A tyrosine in a surface loop marks this site on a bacterial tripartite tricarboxylate transporter substrate binding protein. Beside it lie strands and helices bearing both nonpolar and acidic side chains. The binder is a nanobody.

Target sequence: GWTALAKARPDGYTIGATSQPSMVLVKALRGNVPFELGDFKYICNFQIDPLIWAVNKGSKFKSAADVVDFAKKNPGKLNVAGDGPQSNVQLQHLINEKTLAMKSNFVPYSGSGPALTALMGDQVDIALTTMSAAASHVESGRIVPLVMFYDEKIEGADVRSSKEVFGKAIPSAGTAMRGVAAPKNVDPKVAAALEKAFEEVTKNPEFKKQAKSLGLIIKFIGSKESQKLVEESNAIVEEYKSLF

Starting nanobody: QVQLQESGGGLVQAGGSLRLSCAASGRTFLILAMGWFRKAPGKEREFVAAIRRGVEDPYYADSVKGRFAFSRDNAKNTVYLQMNSLKPEDTAVYYCVALAGVSFNLREPESYNYWGQGTQVTVSS

Co-folded model of the target and the binder:
């Protein structure tokens, strides 16, 4: 994957998919990774997947404020389901604890499916999960989203942002983003053409309609901002690295 | 879905020329590159040429550089392959291809989502 892309000739033939913050987390938390984040020209991101706090339908927690109040009054007693260790979900969890000055018990599961099953079976108090993983359960009414950890409005999303709920933005570095990159020294004209091509595809109404039917959140983020987001993500991951 | 319609193949003597055409229809807004591959009997599919959306200069296999010229008419969603100074070793079925993916290598046939039915080019000595 990324190792092969990093080593590919910058001759315009080779492009690879990216996933953030996964790429940054792999580099920061795994030893002896043979690529560098600077080995790539980040062309764009085109899909996002923010994280939410969700509760079971009958939960005693009726708001995100209830969750924070409980956690502050009962340090370490709030059980929070997440997916695997060293993931974007755990990253967001650590950020949330620090920013909201709360302590809880992170319970890792083998993936989002088992985590949400545990939530619905009352094995944990809340789940920190992606909007995409939660979507069918939210629509069916089995789980209730309390807050979204993402600052910008998402069309059609009913859940309030952390800024709306807490009166301040919480870093949203756990938000999953999918994009495209090329080897660092790719011809700038090729990079610009790719960026424009992906922008046209993602903004096409037929594409948006199909993506929505699959539960995907389409958001185009150009090359300059995509590069900046990788740098910001790396800085945040380094700040939290010792807490993993 | 994208459909690709090739034309222009045939029989030609060595040193001659042919012009291949390929028109794309359907969901063409998804196409990030178009190109040509060829398959001769007993050989693997071979990259010939490709052009990226929004890039002026085509990419060529070394074996055809200087003899083949790839061009594009964006208004018609059509690409052309002008094949000059043809040699018997250019004899093959030529396939028009189109790419609509996020991870690819233009030289690899596996990167291309859409393939035409092919047009035979035969170069006699």

All structures and binding outcomes here are computational estimates, and none has been measured.

Numbering is sequential along each chain and follows no antibody scheme. Mutations are always in the nanobody, mostly in its binding loops (CDR1 to CDR3). Each mutant is compared with the parent, the best design so far.

What do R53Y and V55W do in CDR2?

Result: They are expected to hurt greatly. R53 forms a salt bridge with target E200 and rests on A197, while V55 touches target V190. Lost charge and added bulk are plausible causes, but the mutant cannot be placed reliably, so its contacts are unknown.

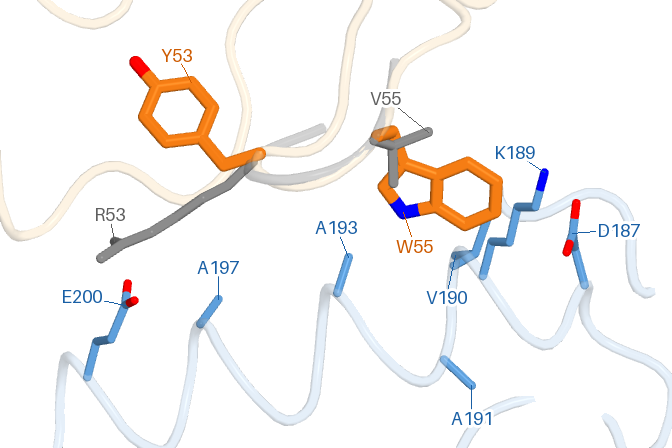
R53Y and V55W overlaid near target V190, A197 and E200, with old side chains gray, new ones orange and target residues blue. Throughout, dashed lines are the polar contacts of just the one model drawn; the discussion ignores those that don't recur across predictions.

How do their neighbors G54K and E56P fare?

Result: The predicted effect is strongly negative. G54 only grazes target A193, and E56 has no lasting partner. These contacts do not explain why the mutant's placement becomes uncertain.

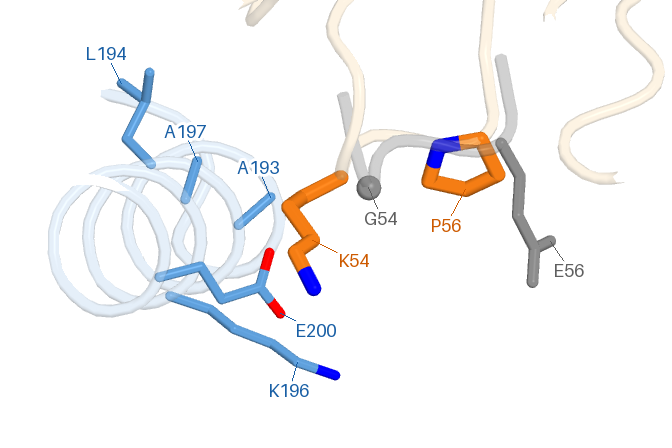
G54K and E56P overlaid near target A193, K196 and E200.

What follows from N105Y and R107V in CDR3?

Result: The pair is computed to be highly unfavorable. N105 hydrogen-bonds to target T14, and R107 pairs with target D11 while lying against Y13. No dependable binding mode emerges, and valine could not supply that salt bridge.

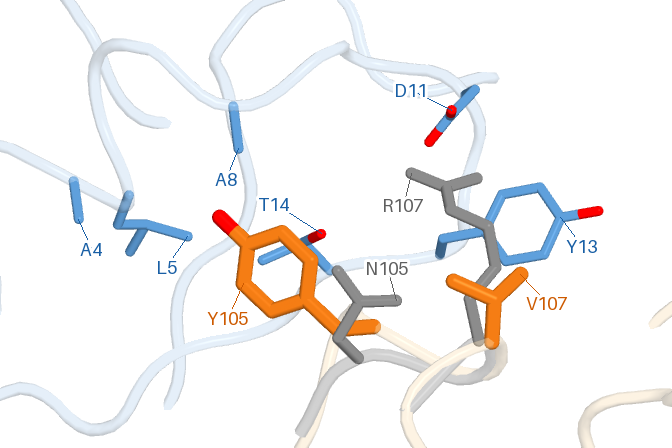
N105Y and R107V overlaid near target D11, Y13 and T14.

What about S103R with F104L?

Result: A large negative effect is predicted. S103 sits against target G16, and F104 meets target I15 through packing and a backbone hydrogen bond. The new contacts are uncertain, but arginine may crowd this close approach, and leucine may cover I15 less well.

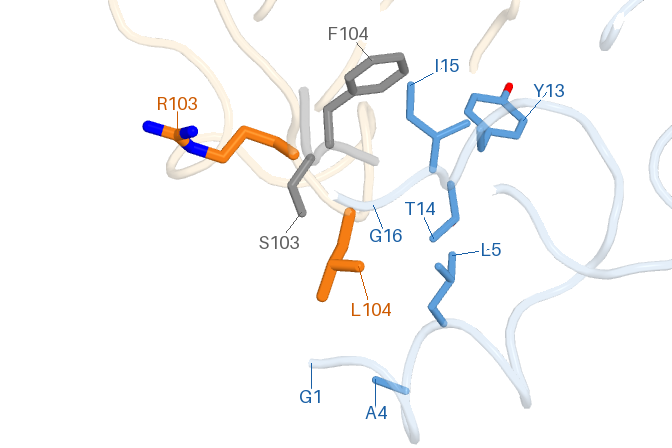
S103R and F104L near target I15 and G16.

What happens with F29Q in CDR1 and V102A in CDR3?

Result: These are expected to hurt badly, leaving the complex ill defined. F29 lies against target N204, E206 and F207, while V102 nestles among target F46, V180 and F198. Both mutations remove nonpolar surface, so either could be responsible.

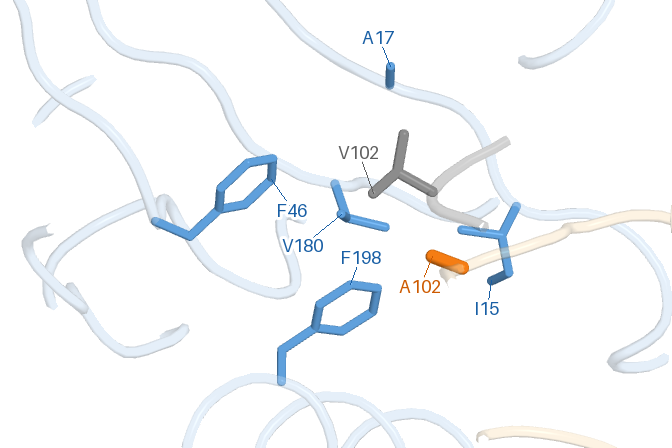
V102A overlaid near target F46, V180 and F198.

How does F29H with Y59S compare with the parent?

Result: It is computed to be very unfavorable, with no trustworthy placement. Histidine offers target F207 a smaller, more polar ring, and serine lacks the ring that Y59 lays on target G12 and Y13. Both patches probably lose packing.

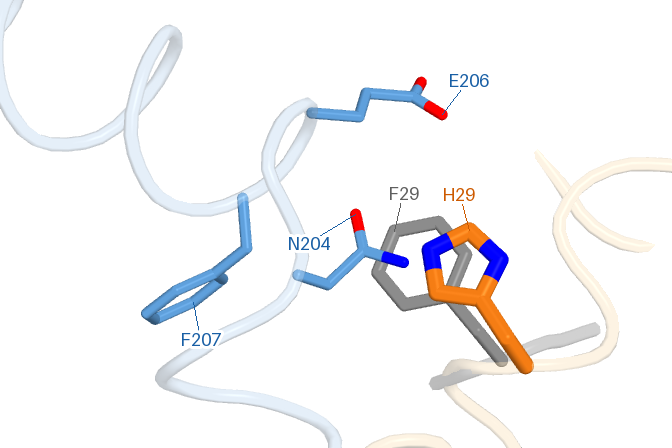
F29H overlaid near target N204, E206 and F207.

What do R27Y and F29L do within CDR1?

Result: The predicted effect is negative. Y27 keeps a hydrogen bond to target Q210 and leans on it, but loses arginine's salt bridge to target E206. L29 still touches target N204 and F207, but no longer E206. Leaving that glutamate behind may be the cost.

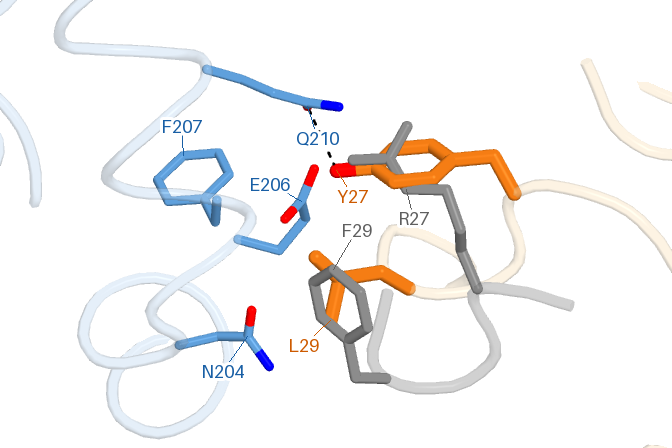
R27Y and F29L near target E206, F207 and Q210.

What if the mutant carries L32F and L106H?

Result: This is expected to hurt severely. L32 contacts target F198, while L106 lies on target Y13, their backbones hydrogen-bonded. Rigid rings may fit these spaces poorly, though the mutant's geometry is unresolved.

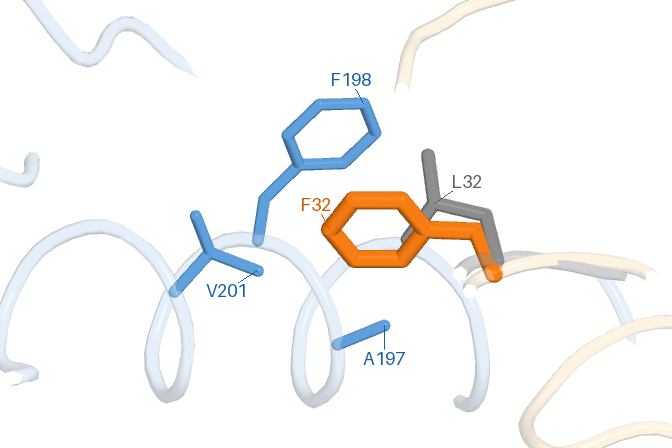
L32F overlaid near target A197, F198 and V201.

How does V55A combine with N105Y?

Result: The computed effect is strongly unfavorable, and no clear arrangement emerges. Alanine may fall short of target V190, which valine reaches, and tyrosine may be too large to reproduce asparagine's hydrogen bond to target T14.

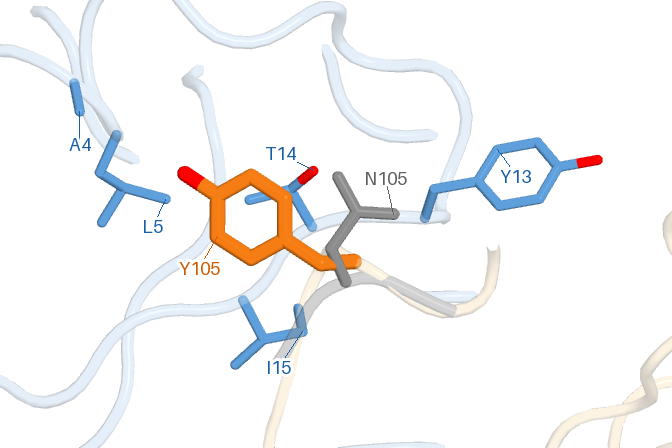
N105Y overlaid near target Y13, T14 and I15.

And F29L together with R53P?

Result: The predicted effect is sharply negative, with the binding mode in doubt. Leucine removes the ring beside target F207. Proline cannot replace R53's salt bridge to target E200 and may also distort CDR2.

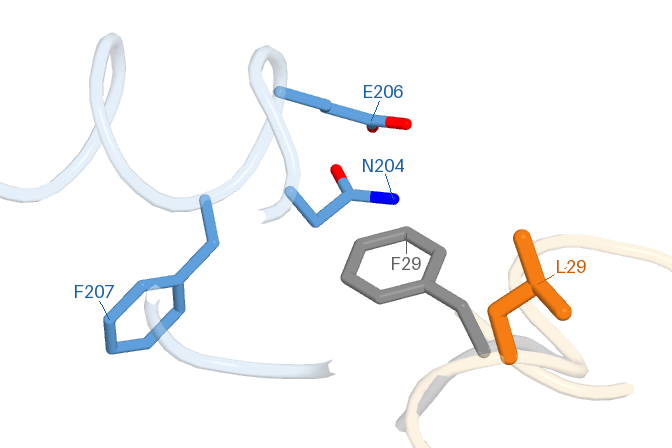
F29L overlaid near target N204, E206 and F207.

What comes of F104V and R107N?

Result: They are expected to hurt considerably. The mutant has no reliable placement, but shortening these side chains plausibly sacrifices F104's packing on target I15 and R107's charge pairing with target D11.

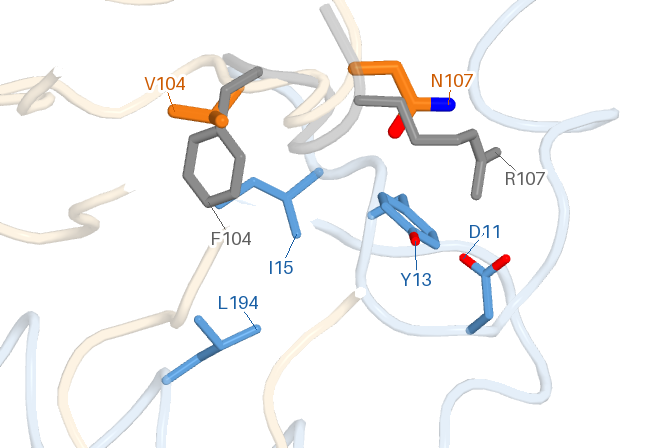
F104V and R107N near target D11, Y13 and I15.

What do R52M and G54K do in CDR2?

Result: They are expected to help, and this mutant replaces the starting design as parent. R52 touches target G12 and V190 and hydrogen-bonds to the G12 backbone, whereas M52 settles on target L194. Unlike glycine, K54 stretches along target A193, K196, A197 and E200, forming a salt bridge with the last. Elsewhere, binder L30 gains contact with target F207, and binder R27 loses its packing on target E206.

Methionine suits a nonpolar neighbor and lysine an acidic one, but neither mutation is tested alone. Since G54K fares badly alongside E56P, its value seems to depend on context.

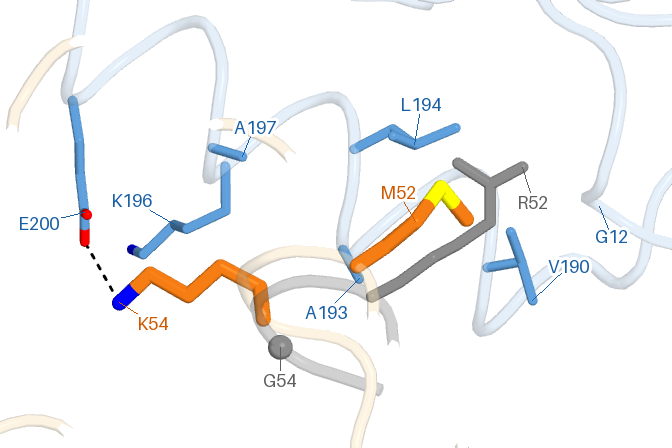
R52M and G54K near target G12, L194 and E200.

How does this parent respond to V55E and Y59N?

Result: The pair is computed to be very unfavorable. V55 now only brushes target A193, while Y59 still covers target G12 and Y13. The mutant's contacts are uncertain, but losing that ring is a plausible cause, as with Y59S.

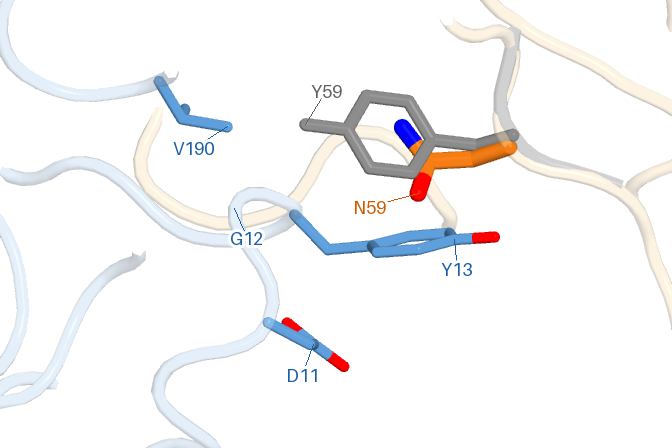
Y59N overlaid near target G12 and Y13.

What is the effect of G101S and Y112F in CDR3?

Result: The predicted effect is positive, and both are carried forward. Position 101 just skims target F198 before and after, and position 112 has no persistent target contact either way. The contacts do not explain the gain.

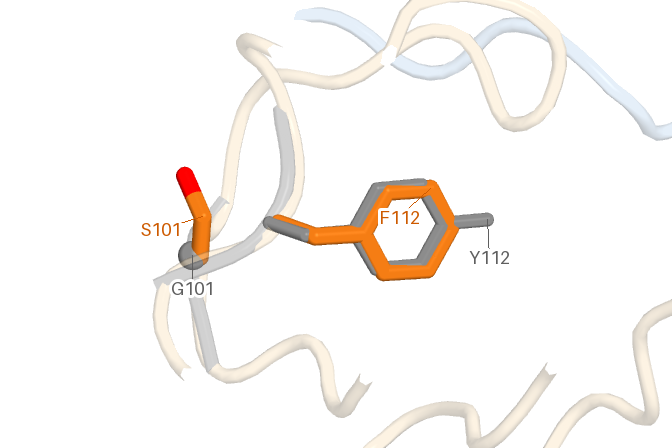
G101S and Y112F, with no target residue near enough to draw.

What about E56P with L99T?

Result: The computed effect is about neutral, so the parent stays. Neither position steadily touches the target, before or after. Binder Y59 gains a hydrogen bond to the target G12 backbone and binder V102 reaches target A17, while binder K54 loses packing on target E200. Proline is evidently tolerated here, so its earlier poor showing with G54K probably reflects the surrounding sequence.

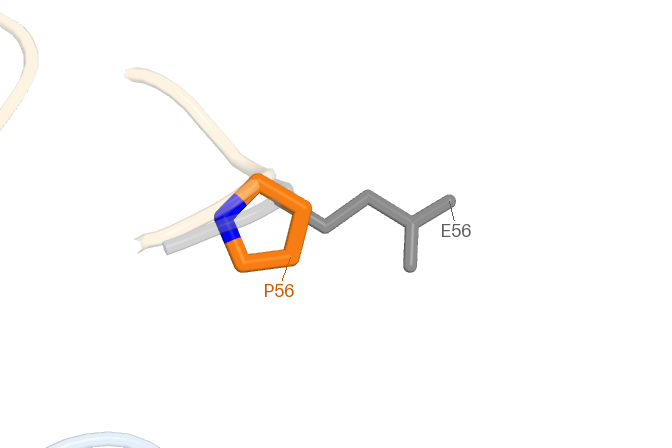
E56P, with no target residue near enough to draw.

How do L32Y and L106I fare?

Result: They are expected to hurt greatly, and the mutant's position is unclear. L32 fits against target A197 and F198, where tyrosine, like phenylalanine, may be too bulky. Isoleucine branches next to the backbone and could disturb L106's pairing with target Y13.

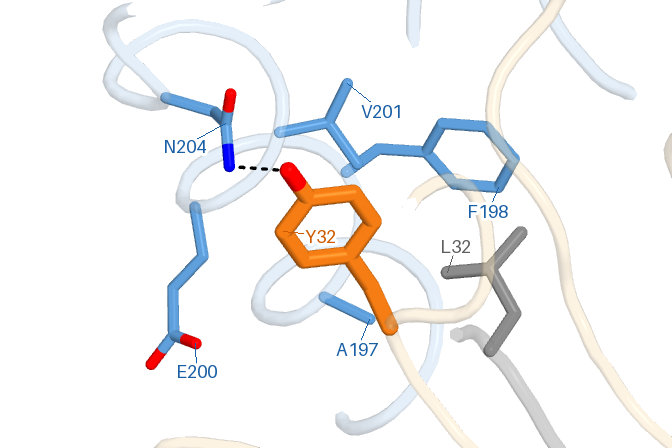
L32Y near target A197, F198 and V201.

The best design overall carries R52M, G54K, G101S and Y112F. It is predicted to be far better than the start, with moderate confidence in the modelled interface.

Final nanobody: QVQLQESGGGLVQAGGSLRLSCAASGRTFLILAMGWFRKAPGKEREFVAAIMRKVEDPYYADSVKGRFAFSRDNAKNTVYLQMNSLKPEDTAVYYCVALASVSFNLREPESFNYWGQGTQVTVSS

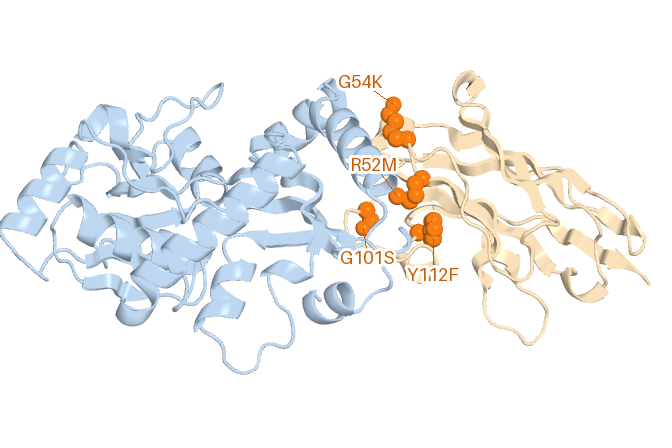
The final complex, with the target pale blue, the binder pale orange and the mutated side chains as orange spheres.

For this target, the predictions favor a CDR3 whose backbone pairs with target Y13 and I15 through L106 and F104, with a small S103 between the packed V102 and F104. They favor aromatic F47 and Y59 around target Y13, and nonpolar side chains at binder positions 29, 32, 52 and 102 against target F207, F198 and L194. Long positive side chains meet the acids: binder R27 at target E206, binder R53 and K54 at target E200, and binder R107 at target D11. S101 and F112 are favored as a pair, for reasons the contacts leave open.

The predictions argue against removing those charges, replacing the rings at binder positions 29, 59 and 104, or putting bulky rings at 32 and 105. Because every mutant changes two positions, each single-position preference remains an inference.